Biochemist: The site on this Hpt domain-containing protein from Thermodesulfobacteriota mixes greasy helical surface with amides, histidines and charges. How does a nanobody cover the first while satisfying the rest?

The target: MDDTSALPLERPDIILDLDRLKKNCNNKLDIVVELLNHLQQKSGPKWIAAIEQGINSNNSEEVREVCHGMKGASATIFAWRISNLALEFEYLARDSAIQELSSRMPELTKLFNELSEWVKHQPELT

The starting nanobody: QVQLVESGGGLVQAGGSLRLSCAASGSSIYYGMNGWYRQAPGKQRELVAAIIFDGFPVYADSVKGRFTLSRDNAKNTVYLQMNSLKPEDTAVYYCNVISGKEYWGQGTQVTVSS

Folding the sequences together gives this model.
Amino acid sequence: MDDTSALPLERPDIILDLDRLKKNCNNKLDIVVELLNHLQQKSGPKWIAAIEQGINSNNSEEVREVCHGMKGASATIFAWRISNLALEFEYLARDSAIQELSSRMPELTKLFNELSEWVKHQPELT
Amino acid sequence: QVQLVESGGGLVQAGGSLRLSCAASGSSIYYGMNGWYRQAPGKQRELVAAIIFDGFPVYADSVKGRFTLSRDNAKNTVYLQMNSLKPEDTAVYYCNVISGKEYWGQGTQVTVSS
Repeated sequence: MDDTSALPLERPDIILDLDRLKKNCNNKLDIVVELLNHLQQKSGPKWIAAIEQGINSNNSEEVREVCHGMKGASATIFAWRISNLALEFEYLARDSAIQELSSRMPELTKLFNELSEWVKHQPELT
Repeated sequence: QVQLVESGGGLVQAGGSLRLSCAASGSSIYYGMNGWYRQAPGKQRELVAAIIFDGFPVYADSVKGRFTLSRDNAKNTVYLQMNSLKPEDTAVYYCNVISGKEYWGQGTQVTVSS
């Protein structure tokens, strides 16, 4: 079975495709850990704060731009559930649905918490 | 579709510098993982450096402190500044973009003489 027989769905409903991330990093787990740590400790908090700022200032285009970036960056490292929610938030922001975005922000923080817990339970990443 | 063209390779003496460029056409590379890989004769292709998120770089241990990755989103181009080059850096260097799909350049030869 080669890598092409296990090609992922375009936007699968999984927290993280670790096997695909490892492959694209040439199985260099130190790089994988560095990327995941940066996602959890830097990028995630920055995105959440930026979305909250856009919501608080009623600036849906600012929110849309942040969500667009989060969608792409998360997909690039195969963090699919975050990327999928970012796509949903991008659509809501495009439609100026600020109240719905605000009410759904806990979904985003929950996903980052779930990723953090999921990563802790991967023995190869400790 | 994205097409990638690497440039900037060549022959240089040990201790010298080169700057590789990877120009993308088609889609923006801003939100993708942009990386450089290299393959020396008889060896497997290895990750050298990559940049993702709003400019977060990662580097292979063998190049840390010597190579610097940067991205110019307006020009849709990724650069690899290679300083303090060693003969062990001799390889074909490929740029790679992951942005929904995986795209590869044709490669550029870097040769470091002693």

Structural biologist: The structures and binding outcomes we discuss are all computational predictions, not measurements. Numbering runs sequentially along each chain, without an antibody scheme. Initially, CDR1 lies against target His68, Gly69, Gly72 and Thr76, while CDR2 covers the target surface from Ile31 to Trp47.

Biochemist: What does G32L/F53Y do?

Structural biologist: It ranks about level, so the start remains the working design. In CDR1, Leu32 only grazes target Thr76, as glycine does. In CDR2, Phe53 touches target His38, Leu39, Ser43, Trp47, Ala73 and Ile77, whereas tyrosine meets Gly69 and Ala73, apparently without a net penalty.

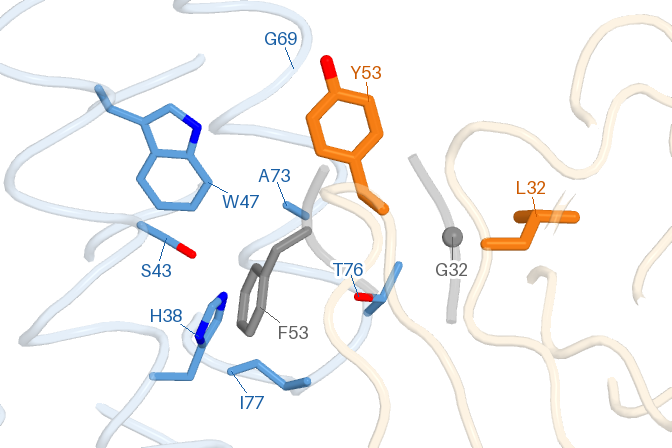
G32L/F53Y near target Trp47, Ala73 and Thr76, with old side chains gray, new ones orange and target residues blue. Each close-up shows one of several predicted models, with close polar atoms joined by dashes; the discussion ignores those that don't recur across predictions.

Biochemist: And Y31E/F53L/F56T?

Structural biologist: That is less likely to bind, by the model, which cannot place it reliably. Three aromatic rings go, including Tyr31 against target His68, Gly69 and Gly72, and Phe56 against target Glu34 and His38. Lost surface coverage is a plausible cause.

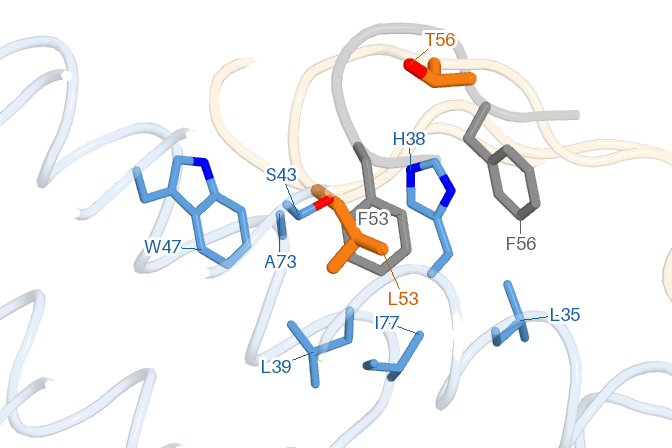
F53L/F56T near target His38, Trp47 and Ile77.

Biochemist: What about F56D/V58K in CDR2?

Structural biologist: It ranks worse, with no dependable pose. In the working design, Val58 lies against target Ile31, Glu34 and Leu35. Charges may suit this partly greasy patch poorly, and Asp56 could repel target Glu34.

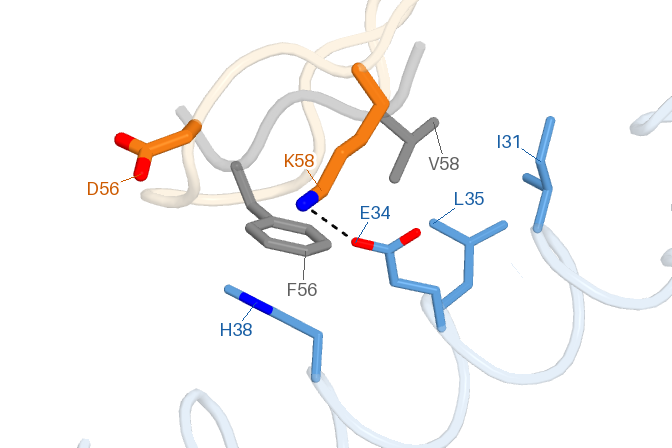
F56D/V58K near target Ile31, Glu34, Leu35 and His38.

Biochemist: And G32D/F56L?

Structural biologist: The pair is predicted to diminish binding, and its placement is uncertain. Gly32 hardly meets the target, so I suspect the loss of Phe56, whose flat ring leucine cannot reproduce against target His38.

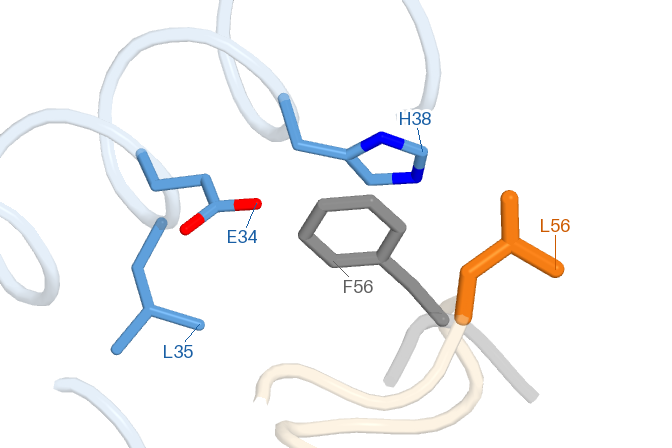
F56L laid onto the earlier pose, near target Glu34, Leu35 and His38.

Biochemist: How does F53H/S99R/G100L fare?

Structural biologist: It ranks far better and becomes the working design. The smaller, more polar His53 keeps target Trp47 and Ala73 from phenylalanine's contacts. In CDR3, where neither old residue has a steady partner, Arg99 brushes target Thr76 and Leu100 skims target Glu10, Arg20 and Trp80. These light contacts don't account for so large a gain, and no edit can be singled out.

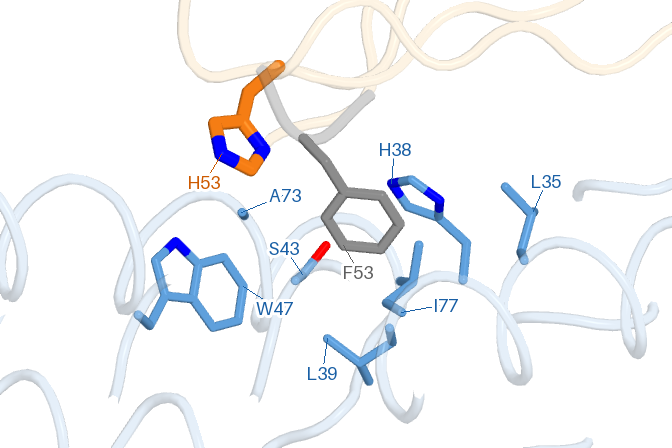
F53H near target His38, Trp47 and Ala73.

Biochemist: What happens with G32Q/D54S/V58A?

Structural biologist: It is much less likely to bind, by the model. Asp54 in CDR2 hydrogen-bonds to target His38, while serine merely grazes target Ala73. Gln32 finds no steady partner, and Ala58 gives up target Ile31. Binder Lys64 gains a salt bridge to target Glu34, but losing the His38 bond may matter more.

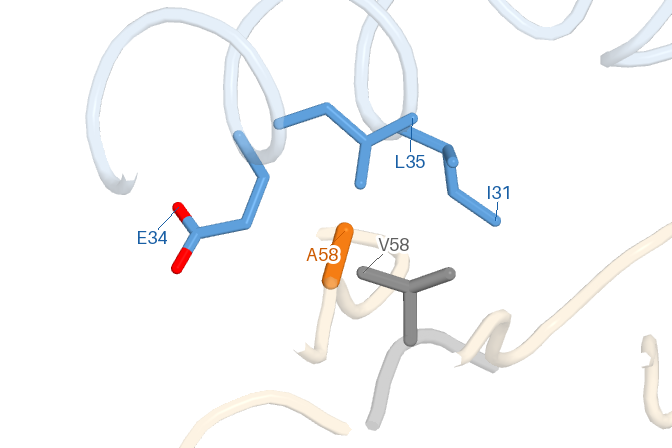
V58A near target Ile31, Glu34 and Leu35.

Biochemist: And H53R/I98Y?

Structural biologist: That ranks far worse, with no trustworthy pose. Before the edits, His53 sits against target Trp47 and Ala73, and CDR3's Ile98 against target Asn24. Either a long cation or a bulky ring could be hard to accommodate.

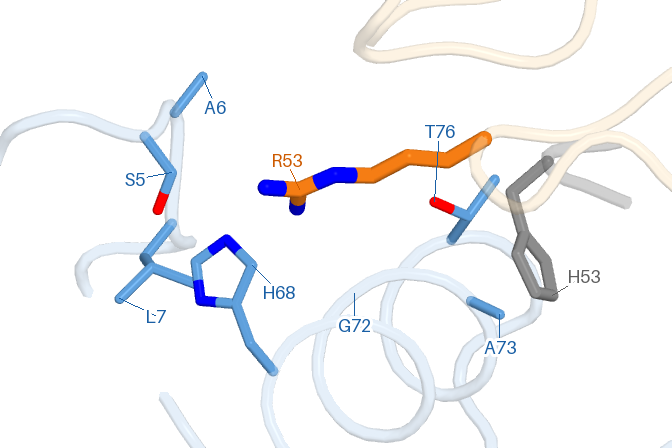
H53R near target His68, Gly72, Ala73 and Thr76.

Biochemist: What about G32D/I52V?

Structural biologist: It is predicted to boost binding and is carried forward. Asp32 still only skims target Thr76, and CDR2's Val52, like isoleucine, lightly touches target Leu35 and His38. The benefit may be indirect: binder Met33 and Ile98 settle against target Thr76, and His53 hydrogen-bonds to target Ser43. Tolerance of Asp32 here also points toward F56L as the earlier problem.

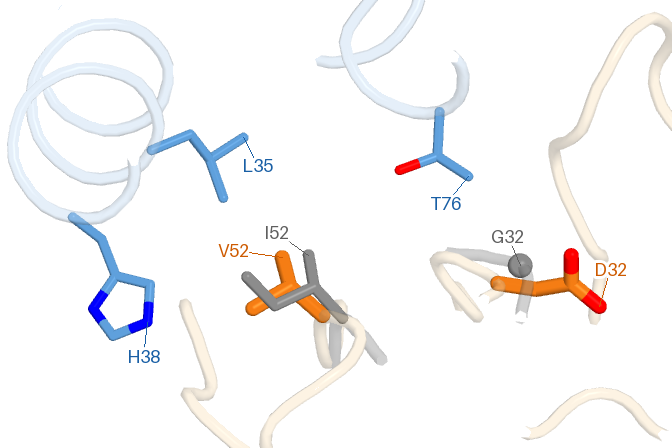
G32D/I52V near target Leu35, His38 and Thr76.

Biochemist: And Y30K/M33A/E102G?

Structural biologist: This ranks better and is the new working design. In CDR1, Met33 lies against target Leu35 and Thr76; Ala33 instead makes a backbone hydrogen bond to Thr76, perhaps because less bulk allows a closer approach. Binder position 30 has no steady contact either way, and Gly102 in CDR3 surrenders a hydrogen bond to target Asn24. Elsewhere, Ile98 gains a backbone bond to Asn24 and Arg99 rests on Thr76, although His53 loses Ser43.

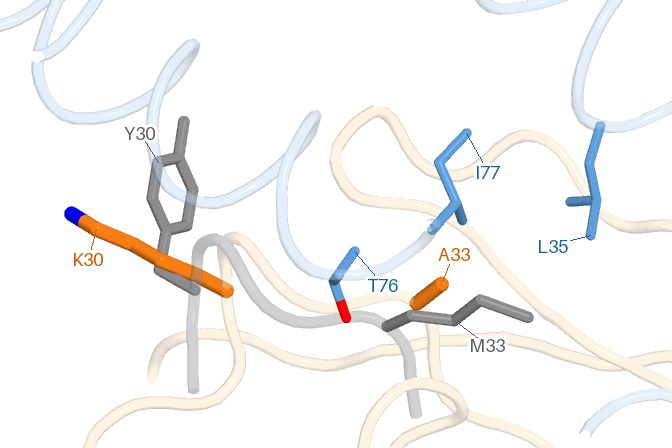
Y30K/M33A near target Leu35, Thr76 and Ile77.

Biochemist: What does F56N/R99L do?

Structural biologist: It is predicted to diminish binding sharply, leaving no reliable pose. In the working design, Phe56 covers target His38, while Arg99 lies along target Ala75, Thr76 and Phe78, with a backbone bond to Asn24. Asparagine lacks the ring and leucine lacks the reach, so either could be responsible.

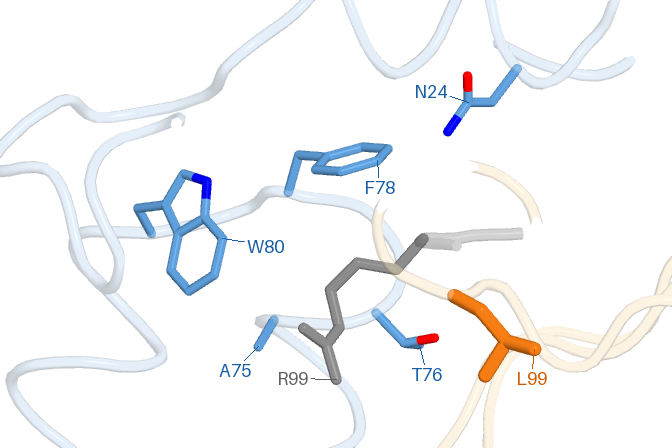
R99L laid onto the earlier pose, near target Asn24, Thr76 and Phe78.

Biochemist: And K101G alone?

Structural biologist: It is more likely to bind, by the model, and joins the working design. Yet Lys101 touches target Asn24 and hydrogen-bonds to the backbone of target Lys23, while glycine just brushes Asn24. Binder Asp32 gains a hydrogen bond to target Thr76. Glycine may let CDR3 relax, or remove a positive charge from a lysine-rich neighborhood.

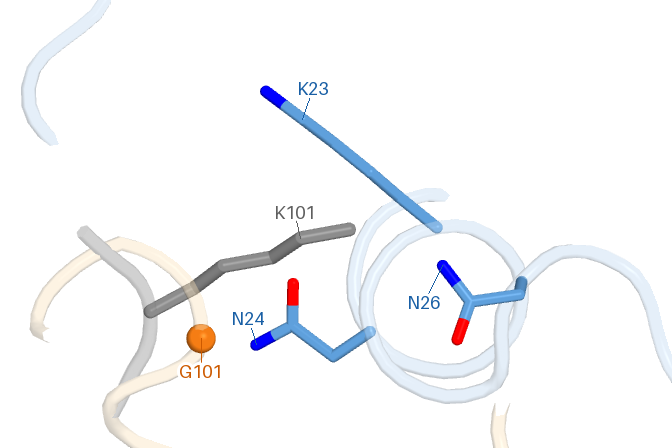
K101G near target Lys23, Asn24 and Asn26.

Biochemist: How about Y31W/F56Y?

Structural biologist: The ranking is essentially unchanged, and the working design stays. Trp31 keeps target Gly69 and Gly72 but loses His68, while Tyr56 covers target His38 as phenylalanine does. A few contacts elsewhere lapse, yet both positions seem to accept another aromatic ring.

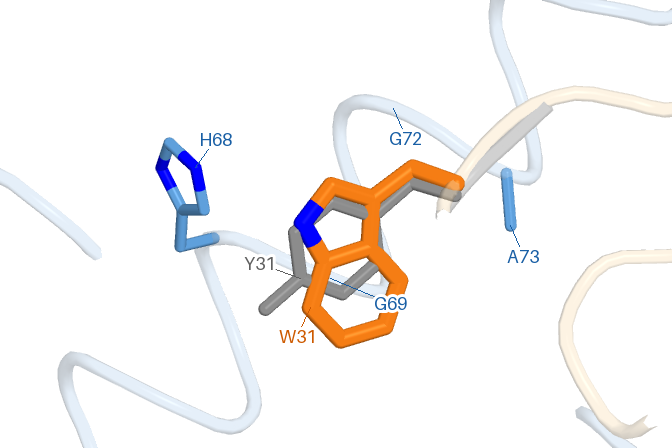
Y31W near target His68, Gly69 and Gly72.

Biochemist: And N34I/V58A?

Structural biologist: It ranks better, so both edits stay. Binder position 34, in CDR1, has no steady target contact before or after. Ala58 keeps target Ile31 and Glu34 but releases Leu35, while Phe56 regains Glu34 and Arg99 makes a backbone bond to target Asn24. A smaller side chain may let CDR2 settle. V58A also appears in a much poorer design, so its companions probably matter.

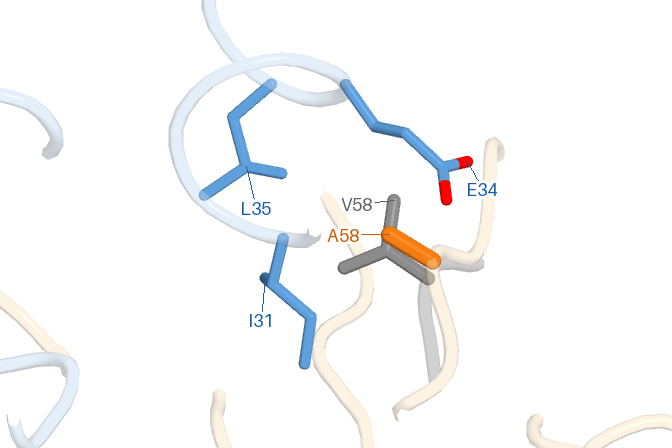
V58A beside target Ile31, Glu34 and Leu35.

Biochemist: What about A33P/R99K?

Structural biologist: That is far less likely to bind, by the model. Lys99 retains arginine's contacts with target Asn24, Thr76 and Phe78. Pro33 touches Thr76 but loses the backbone hydrogen bond, and binder Tyr31 slips off target Gly72. Proline, which lacks an amide hydrogen, is the likelier cause, though it isn't isolated.

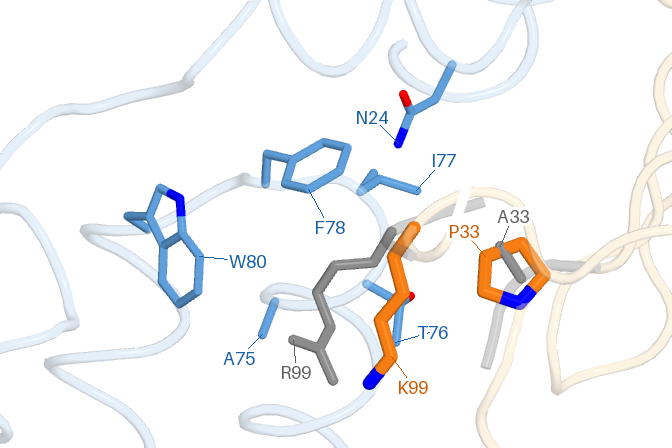
A33P/R99K near target Asn24, Thr76 and Phe78.

Biochemist: And restoring glutamate with G102E?

Structural biologist: Predicted binding holds steady, and the working design keeps glycine. Neither residue has a lasting target contact, so the old bond to target Asn24 does not return.

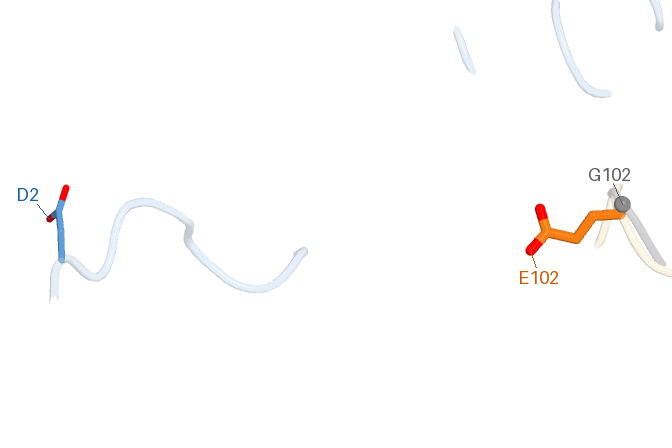
G102E with target Asp2.

Biochemist: What happens with Y31V/A58L/V97N?

Structural biologist: It ranks far worse. Val31 only skims target Gly72, Ala73 and Thr76, where tyrosine covers His68, Gly69 and Gly72. Leu58 trades target Ile31 for Leu35, and CDR3's Asn97 grazes Thr76 as valine does. Binder Ala33 loses its backbone bond and Phe56 loses target Glu34, suggesting that both CDR1 and CDR2 are unsettled.

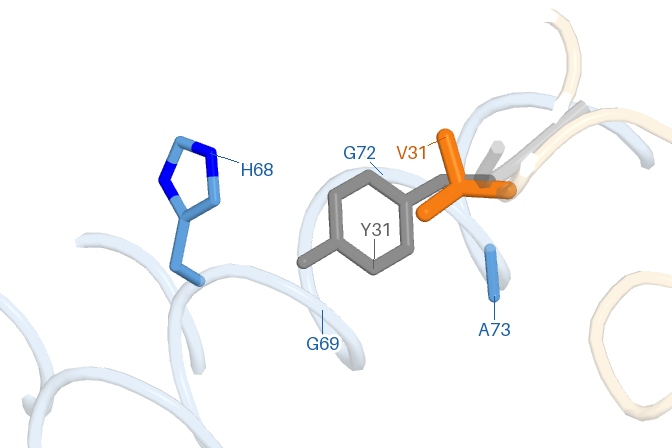
Y31V near target His68, Gly69, Gly72 and Ala73.

Biochemist: Which design is best overall?

Structural biologist: The one carrying Y30K/G32D/M33A/N34I/I52V/F53H/V58A/S99R/G100L/K101G/E102G. It ranks far above the start, and its predicted interface is confident.

Its sequence: QVQLVESGGGLVQAGGSLRLSCAASGSSIKYDAIGWYRQAPGKQRELVAAIVHDGFPAYADSVKGRFTLSRDNAKNTVYLQMNSLKPEDTAVYYCNVIRLGGYWGQGTQVTVSS

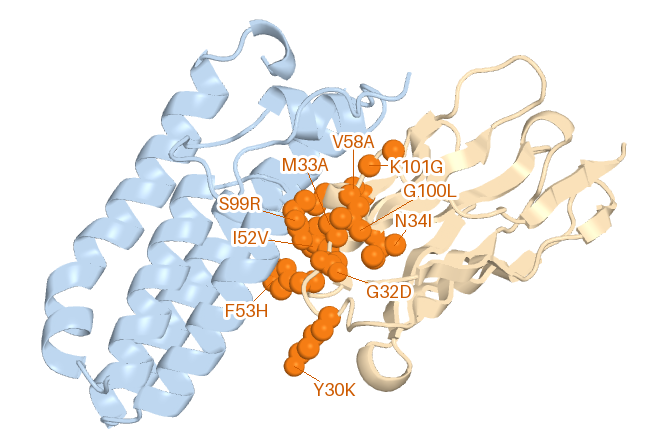
The final complex, with the target pale blue, the binder pale orange and side chains that differ from the start as orange spheres.

Biochemist: So what does this target want from a binder?

Structural biologist: The predictions favor aromatic rings at binder position 31, over the target's glycine-rich helix face, and at 56, against target His38. They favor His53 beside target Trp47 and Ala73, Asp54 bonding to His38, and small residues at 33 and 58, with the backbone of 33 free to bond to target Thr76. In CDR3, Ile98 and Arg99 make backbone bonds to target Asn24, the long arginine reaches target Phe78, and glycine beats lysine at 101. The framework contributes too: Tyr37 bonds to the backbone of target Asn24, Leu47 covers target Ile31, and Glu46 and Lys64 pair with target Lys28 and Glu34.

The predictions disfavor designs that drop the ring at 31 or 56, put proline at 33, remove Asp54, or crowd 53 and 98 with arginine and tyrosine. Those warnings all come from combined edits, so each position's share remains an inference.